User: The target is a DUF1311 domain-containing protein from Methylobacteriaceae: MRRVLLASLTTLAVLAALPARAESPEGVRHAAWQACLDEAFAEQIRTTSRSFAATKAVSTCRDREEAYLGVLAGSPLLDGEDVTRIRPALVARARDRLMGERRFSAL

The starting nanobody, numbered sequentially rather than by an antibody scheme, is: EVQLVESGGGLVQPGGSLRLSCAASGRISSNTPMAWYRQAPGKGRELVAGIARNGRIIYADSVKGRFTISRDNAKNTLYLQMNSLRPEDTAVYYCVALVDIANLGPGGPGGYTYYWGQGTLVTVSS

The two are predicted to dock like this:
């Protein structure tokens, strides 16, 4: 079983390859979902507003979003209520990334 | 980064008891779902006991009444008290946590992922 051991050593950079972070089943699907969003957004932004492009990207990539949530729900640690609670926050976070906003609140 | 380190495994006679511990480090909160899974030789991993996001406690039918899961949030430690052990409880026991990666730092892509410990062996045999 592969773990992300990555406490990235980020001092003086050499040409070291960084370890892959998305080797888990949930990581693979999360990455696929994010890639779908990036592609769909890029296609829309050329001819629409940023807000519309982000909304369209979320809609276009619903199946990848559901695949990711499905793997998370594959264990009993998340029930249907948990998935319902997690999904809006994840979608909002993804939309904010497409809009170019920061993904965390500063204090 | 989250790390999970299990301890407390060993050899025990049928009917005996063991207490497993899982020391968690990194950004783990009291709301982080955590669980014990086990894997017997030649078999898949199965849930033994878990504490879900809402605090709901879950046991596999095969361990109900014999095993007790608990968590000490001050120590970031998950426990599994195993009583009345049987030979079929022989397995490698893994600690698991479901962590929201977005809470691990700014600029990350966000999302939930499972972290697994390296496992601790429990052998129940005469």
């Amino acid at each position: 079983m592969r773990r992300v051991l990555l406490a990235s050593l980020t001092t003086l950079a050499v040409l070291a390859a960084l370890p892959a972070r998305a080797e888990s089943p949930e990581g693979v699907r999360h990455a696929a979902w994010q890639a779908c969003l990036d592609e769909a957004f890029a296609e829309q932004i050329r001819t629409t507003s940023r807000s519309f492009a982000a909304t369209k990207a979320v809609s276009t990539c619903r199946d990848r979003e559901e695949a990711y949530l499905g793997v998370l729900a594959g264990s009993p640690l998340l029930d249907g209520e948990d998935v319902t609670r997690i999904r809006p926050a994840l979608v909002a976070r993804a939309r904010d990334r497409l809009m170019g906003e920061r993904r965390f609140s500063a204090l | 980064e989250v790390q999970l380190v299990e301890s407390g495994g060993g050899l025990v006679q049928p009917g005996g008891s063991l207490r497993l511990s899982c020391a968690a480090s990194g950004r783990i909160s009291s709301n982080t779902p955590m669980a014990w899974y086990r894997q017997a030789p030649g078999k898949g991993r199965e849930l033994v006991a878990g504490i879900a996001r809402n605090g709901r406690i879950i046991y596999a039918d095969s361990v109900k009444g014999r095993f007790t899961i608990s968590r000490d949030n001050a120590k970031n430690t998950l426990y599994l008290q195993m009583n009345s052990l049987r030979p079929e409880d022989t397995a490698v026991y893994y600690c698991v946590a479901l962590v929201d990666i977005a809470n691990l730092g700014p600029g990350g892509p966000g999302g939930y992922t499972y972290y697994w410990g390296q496992g601790t062996l429990v052998t129940v045999s005469s």

All structures and outcomes here are computed predictions, so real binding may differ.

What is the expected affinity change for the first step, P33V?

Reply: None to speak of, so the starting design stays the parent. Either side chain at this CDR1 position rests against target L77. The pose shifts, bringing framework residues onto L77 but breaking the salt bridge from binder D100 to target R93.

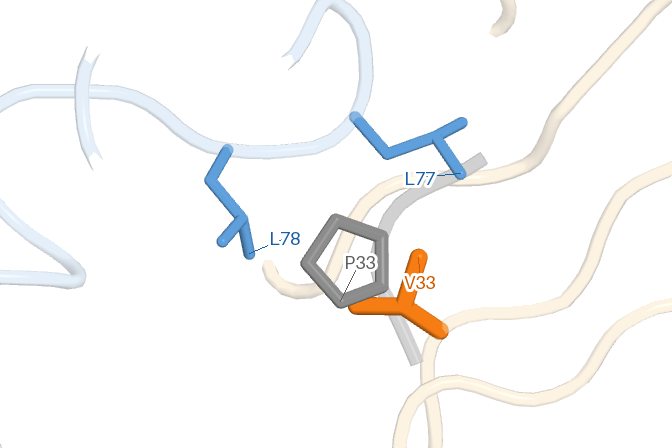
P33V beside target L77 and L78, with the old side chain gray, the new one orange and target residues blue. The close-ups each come from a single predicted structure, whose polar contacts are dashed; a bond that most other predictions lack is treated as absent in the text.

User: Estimate whether L104G+T113Y improves, impairs, or maintains binding.

Reply: It is predicted to improve binding greatly and becomes the parent. In CDR3, T113 hydrogen-bonds to target S24 and E26, whereas the larger tyrosine lies against R21 and G27 and bonds to H30. Binder Y115 also gains a hold on R21. Position 104 makes no lasting contact either way, which points to the tyrosine, though glycine may help the loop bend.

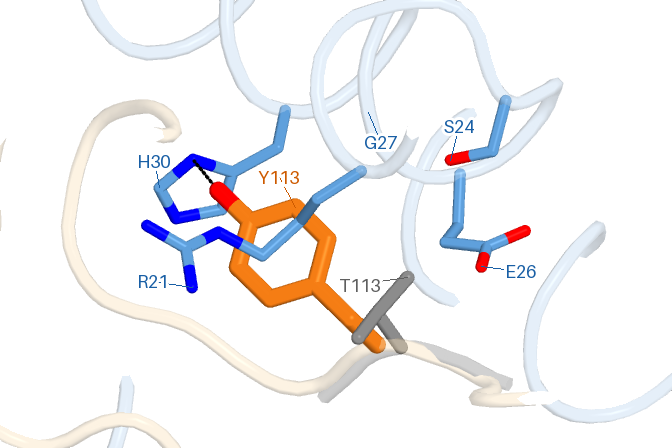
T113Y among target R21, S24, E26, G27 and H30.

User: Classify the predicted effect of Y113W+Y114A on binding as increased, decreased, or unchanged.

Reply: Sharply decreased, so the parent stays. Binder Y114 normally lies against target E26 and L72 and hydrogen-bonds to S75 and the L72 backbone. Alanine lacks the ring and hydroxyl for this, but the variant cannot be placed reliably, and either swap could be responsible.

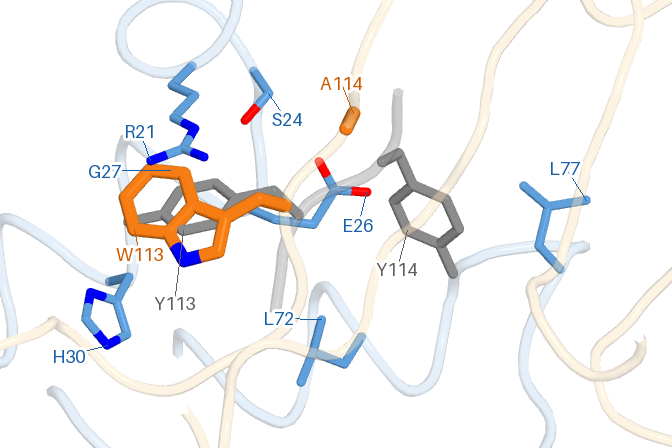
Y113W+Y114A near target R21, E26, H30 and L72.

User: If M34Y+Y114V were the only difference from the parent, would modelled binding remain the same?

Reply: No, it would fall steeply, and both swaps are dropped. No dependable pose emerges. M34 in CDR1 only grazes target L77, so losing the well-connected Y114 seems the likelier cause, although a bulky residue at 34 could disturb the fold.

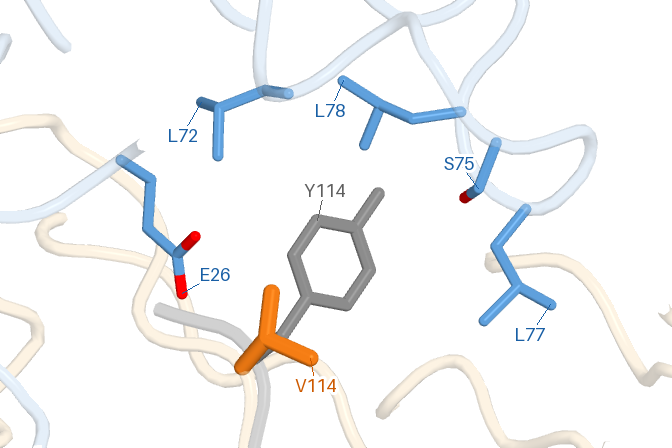
Y114V laid onto the parent's pose, near target E26, L72 and S75.

User: What is the expected affinity change for G108P+Y114D?

Reply: A large decrease, with no trustworthy pose, so neither is kept. Binder G108 hydrogen-bonds through its backbone to target R21, and proline may distort that part of CDR3. Aspartate at 114 would remove the ring and put a negative charge near target E26.

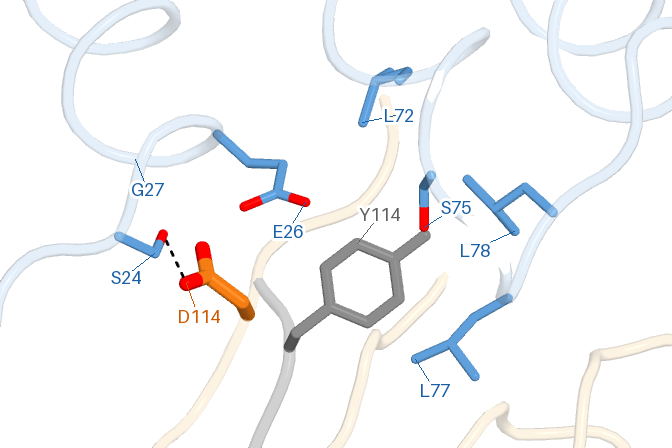
Y114D near target S24, E26, L72 and S75.

User: Estimate whether L98Y improves, impairs, or maintains binding.

Reply: It is expected to impair binding badly, and the parent stands. This CDR3 leucine touches target L78, and tyrosine adds S75 and L77. However, the pose moves: binder Y114 loses its bond to the target L72 backbone, while P109 and Y115 lose packing against target H30 and R21. The local gain seems to cost more elsewhere.

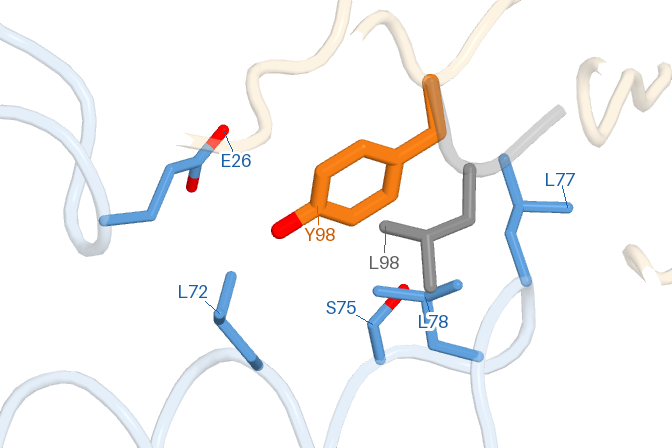
L98Y beside target S75, L77 and L78.

User: How would you classify predicted binding after G105L+G111L+Y113L?

Reply: Greatly decreased, so all are discarded. In CDR3, L105 finds no stable partner, L111 settles against target H30 and Y68, and L113 lacks tyrosine's hydrogen bond to H30. The pose shifts and binder Y114 leaves target L72, which new CDR2 contacts apparently cannot offset.

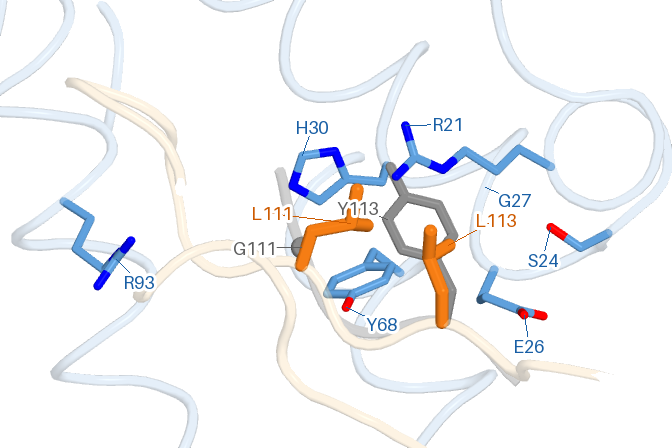
Y113L and G111L near target R21, E26, H30 and Y68.

User: With only N54D+G105D+G110T changed, would computed binding remain the same?

Reply: No, it would decrease, and the parent is retained. Neither aspartate, in CDR2 or CDR3, engages the target steadily. T110 preserves glycine's backbone bond to target H30, but neighboring binder P109 slips off that histidine. These small changes do not clearly explain the decline.

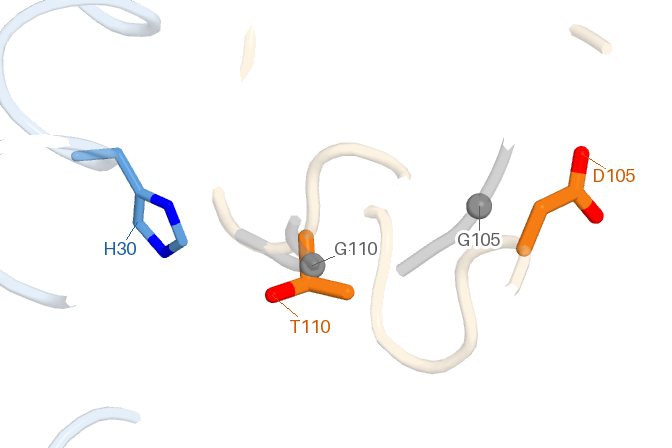
G110T and G105D with target H30.

User: What affinity change is expected for P33L+G110K+Y114P?

Reply: A large decrease, so none carries forward. The nanobody docks differently. L33 touches target L77 and L78, but K110 loses the backbone bond to target H30, and P114 sits by target Y68, L72, I86 and L90, without tyrosine's bonds to E26 and S75. The swaps may together reshape CDR3.

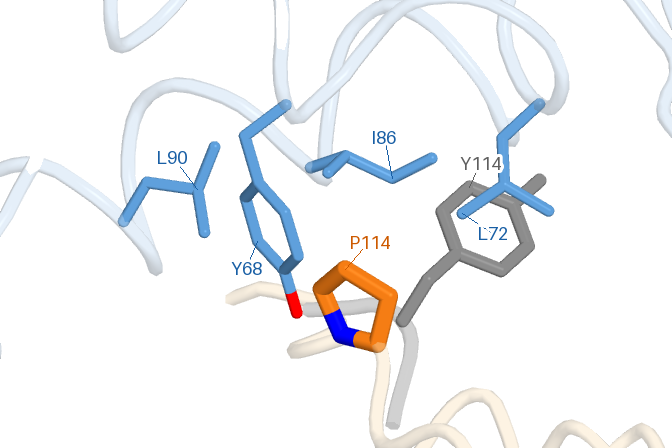
Y114P near target Y68, L72, I86 and L90, with the parent laid onto the new pose.

User: Estimate whether N103S+G104L+Y113T improves, impairs, or maintains binding.

Reply: It likely impairs predicted binding severely and is set aside. This undoes the accepted pair of swaps and adds S103, which, like L104, has no regular target partner. T113 bonds to target E26 in place of tyrosine's contacts with R21, G27 and H30, and binder Y115 loses its bond to R21.

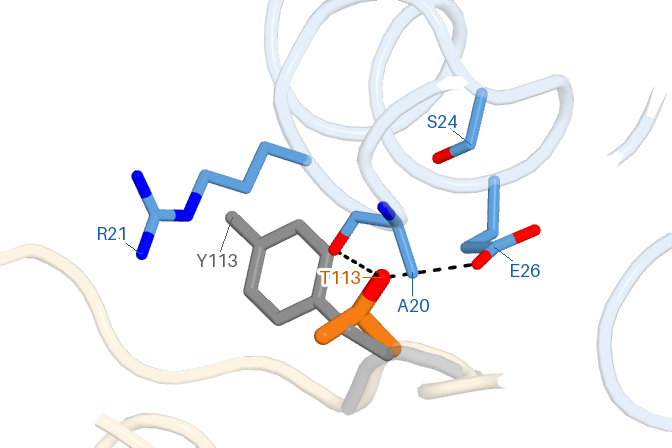
Y113T near target R21, S24 and E26, with the parent laid onto the new pose.

User: Classify the modelled effect of A52I on binding.

Reply: Essentially unchanged, so the parent stays. Alanine at this CDR2 position already touches target L77, and the larger isoleucine finds no further partner. Binder Y114 also comes to rest on L77, with no evident benefit.

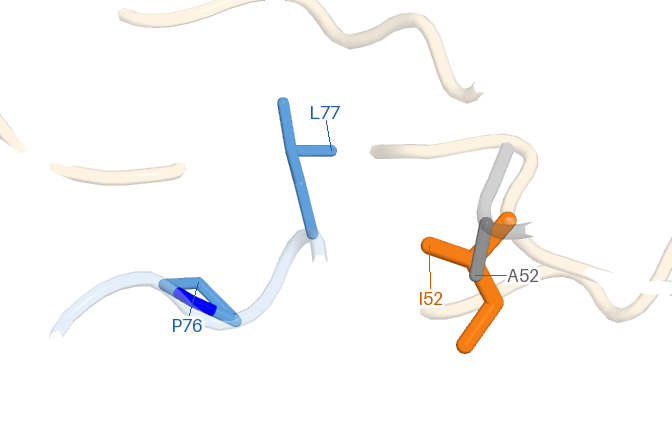
A52I beside target P76 and L77.

User: If Y113T+Y114D were the only difference, would predicted binding remain the same?

Reply: No, it would drop sharply, and the pair is rejected. T113 holds nothing consistently, while D114 bonds to target S24 but sits near E26, where like charges probably repel. The shifted pose also breaks the salt bridges from binder R56 and D100 to target D79 and R93.

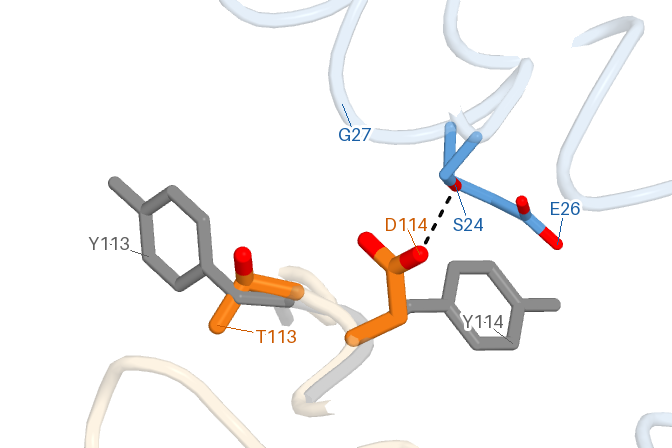
Y113T+Y114D near target S24, E26 and G27, with the parent laid onto the new pose.

User: What is the expected affinity change for N103D?

Reply: None to speak of, so the swap is not kept. Binder N103 in CDR3 only brushes the target's R103. An aspartate could in principle pair with that arginine, but no persistent contact forms.

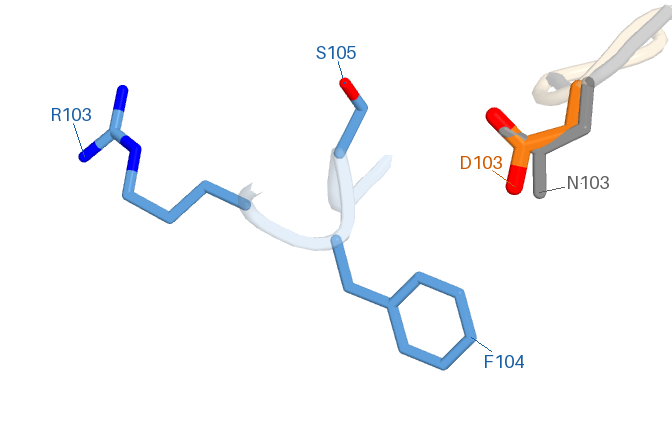
Binder swap N103D near target R103, F104 and S105.

User: Estimate whether Y114L improves, impairs, or maintains binding.

Reply: It is predicted to impair binding greatly, so tyrosine stays. Leucine keeps the backbone bond and packing with target E26 but loses L72 and the hydrogen bond to S75. This step isolates position 114 and suggests that hydrophobicity is not enough: the site seems to need the ring's reach and its hydroxyl.

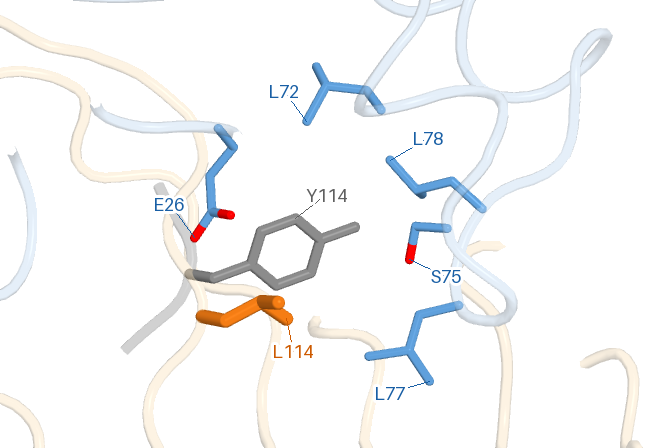
Y114L beside target E26, L72 and S75.

User: Classify the predicted effect of R53Y+N54S+L98Y on binding.

Reply: Increased, and this variant becomes the parent. In CDR2, R53 sits near the like-charged target R85, whereas Y53 nestles against L78, D82 and I86 and bonds backbone to backbone with L77. S54 only skims the surface. Y98 covers target S75, L77 and L78 and now hydrogen-bonds to E26. Since L98Y alone fares poorly, the CDR2 swaps may allow a pose that accommodates it.

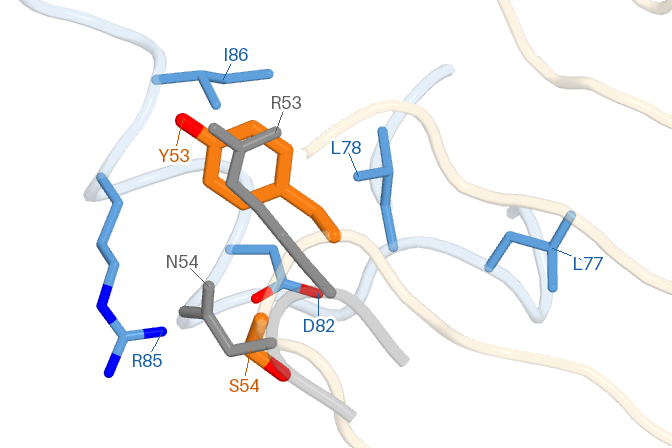
R53Y and N54S near target L77, L78, D82, R85 and I86.

User: If Y98H+Y112W were the only difference from this parent, would computed binding remain the same?

Reply: No, it would decrease strongly, so the parent holds. The shorter H98 keeps only target L78, giving up E26, S75 and L77. W112 in CDR3 retains tyrosine's contacts and adds target L90, but the backbone of binder residues 107 to 109 lets go of target R21. Either swap could contribute.

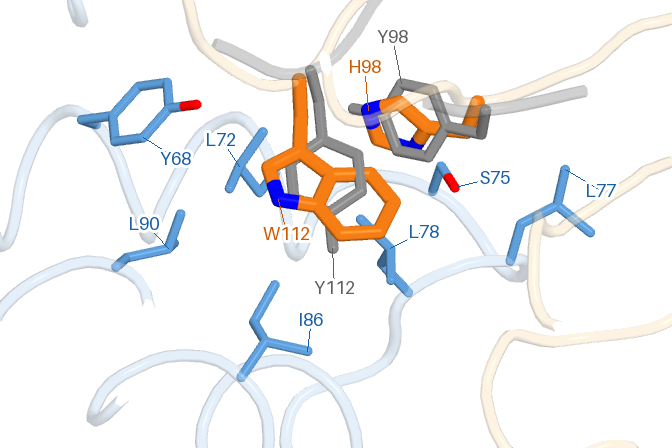
Y98H+Y112W among target Y68, L72, L78, I86 and L90.

User: What is the expected affinity change for A52I in this parent?

Reply: An increase, making this the new parent. Isoleucine keeps target L77 and now reaches D79, while binder S54 gains a backbone bond to target D82. The same swap is neutral in the earlier parent, so its value seems to depend on how CDR2 is seated.

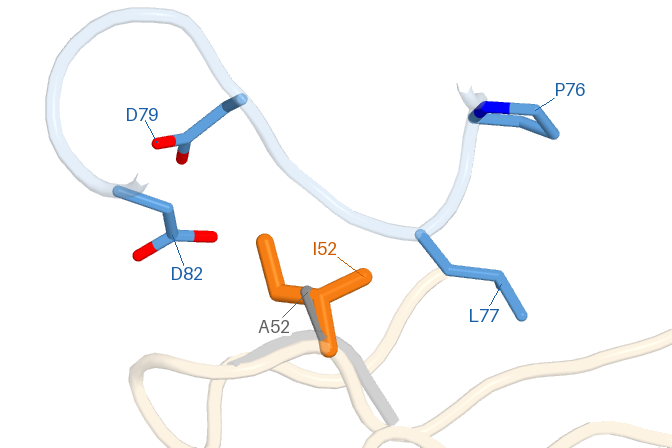
A52I beside target L77, D79 and D82.

User: Estimate whether Y53L+Y98L+Y112F improves, impairs, or maintains binding.

Reply: It is expected to impair binding heavily, so none of these swaps is adopted. L53 loses target R85, I86 and the backbone bond to L77, and L98 reaches only target L78. F112 keeps its contacts and adds target L90 and L107, but the pose shifts and CDR3 loses backbone bonds to target R21.

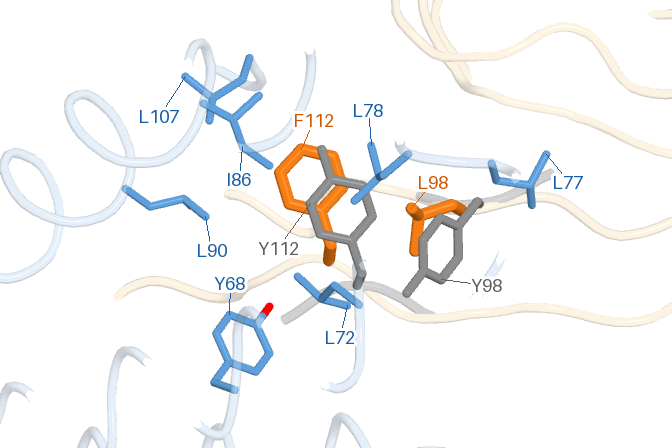
Y112F and Y98L near target Y68, L72, L78, I86, L90 and L107.

User: Classify the predicted effect of Y53F+Y98L on binding.

Reply: Greatly decreased, and the parent remains. F53 still meets target L78, D82 and I86 but lacks the backbone bond to L77, while L98 gives up target E26, S75 and L77. The contacts gained with A52I vanish as the pose moves, suggesting that binder positions 52, 53 and 98 work together.

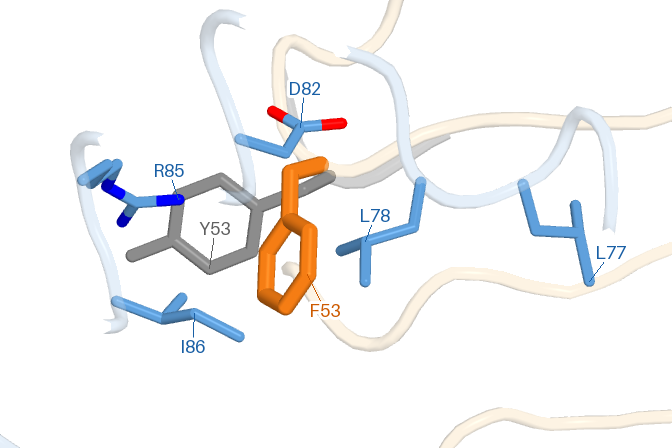
Y53F near target L77, L78, D82 and I86, with the parent laid onto the new pose.

User: Which design comes out best overall?

Reply: The one carrying A52I+R53Y+N54S+L98Y+L104G+T113Y, predicted to bind far better than the start: EVQLVESGGGLVQPGGSLRLSCAASGRISSNTPMAWYRQAPGKGRELVAGIIYSGRIIYADSVKGRFTISRDNAKNTLYLQMNSLRPEDTAVYYCVAYVDIANGGPGGPGGYYYYWGQGTLVTVSS

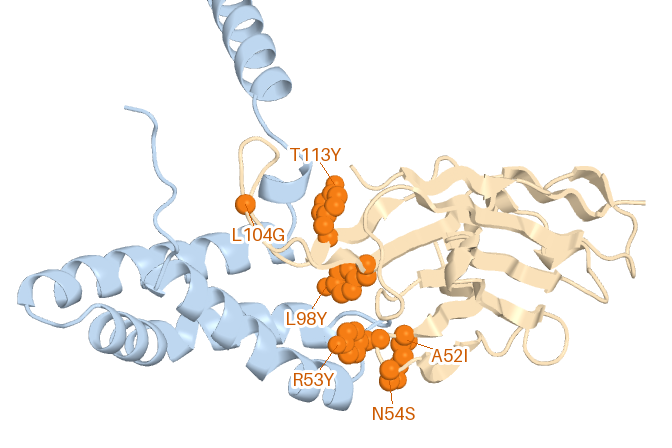
The final complex, with the target pale blue, the binder pale orange and side chains that differ from the start as orange spheres.

User: What does this target want from a binder?

Reply: The predictions favor tyrosines at binder positions 53, 98, 113 and 114, plausibly because they combine broad packing with hydrogen bonding. Y53 and Y98, supported by the branched I52, cover the target loop around L77 and L78. Y113 and the glycine-rich stretch of CDR3 hold target R21, Y114 bonds to target S75, and Y112 lies against target L72 and I86. Binder R56 and D100 supply opposite charges for target D79 and R93.

The predictions disfavor replacing Y114, trading these tyrosines for smaller residues, or adding Y98 without the accompanying CDR2 swaps. Extra acidic residues at the fringe show no benefit, and added bulk is best avoided where it displaces existing CDR3 contacts.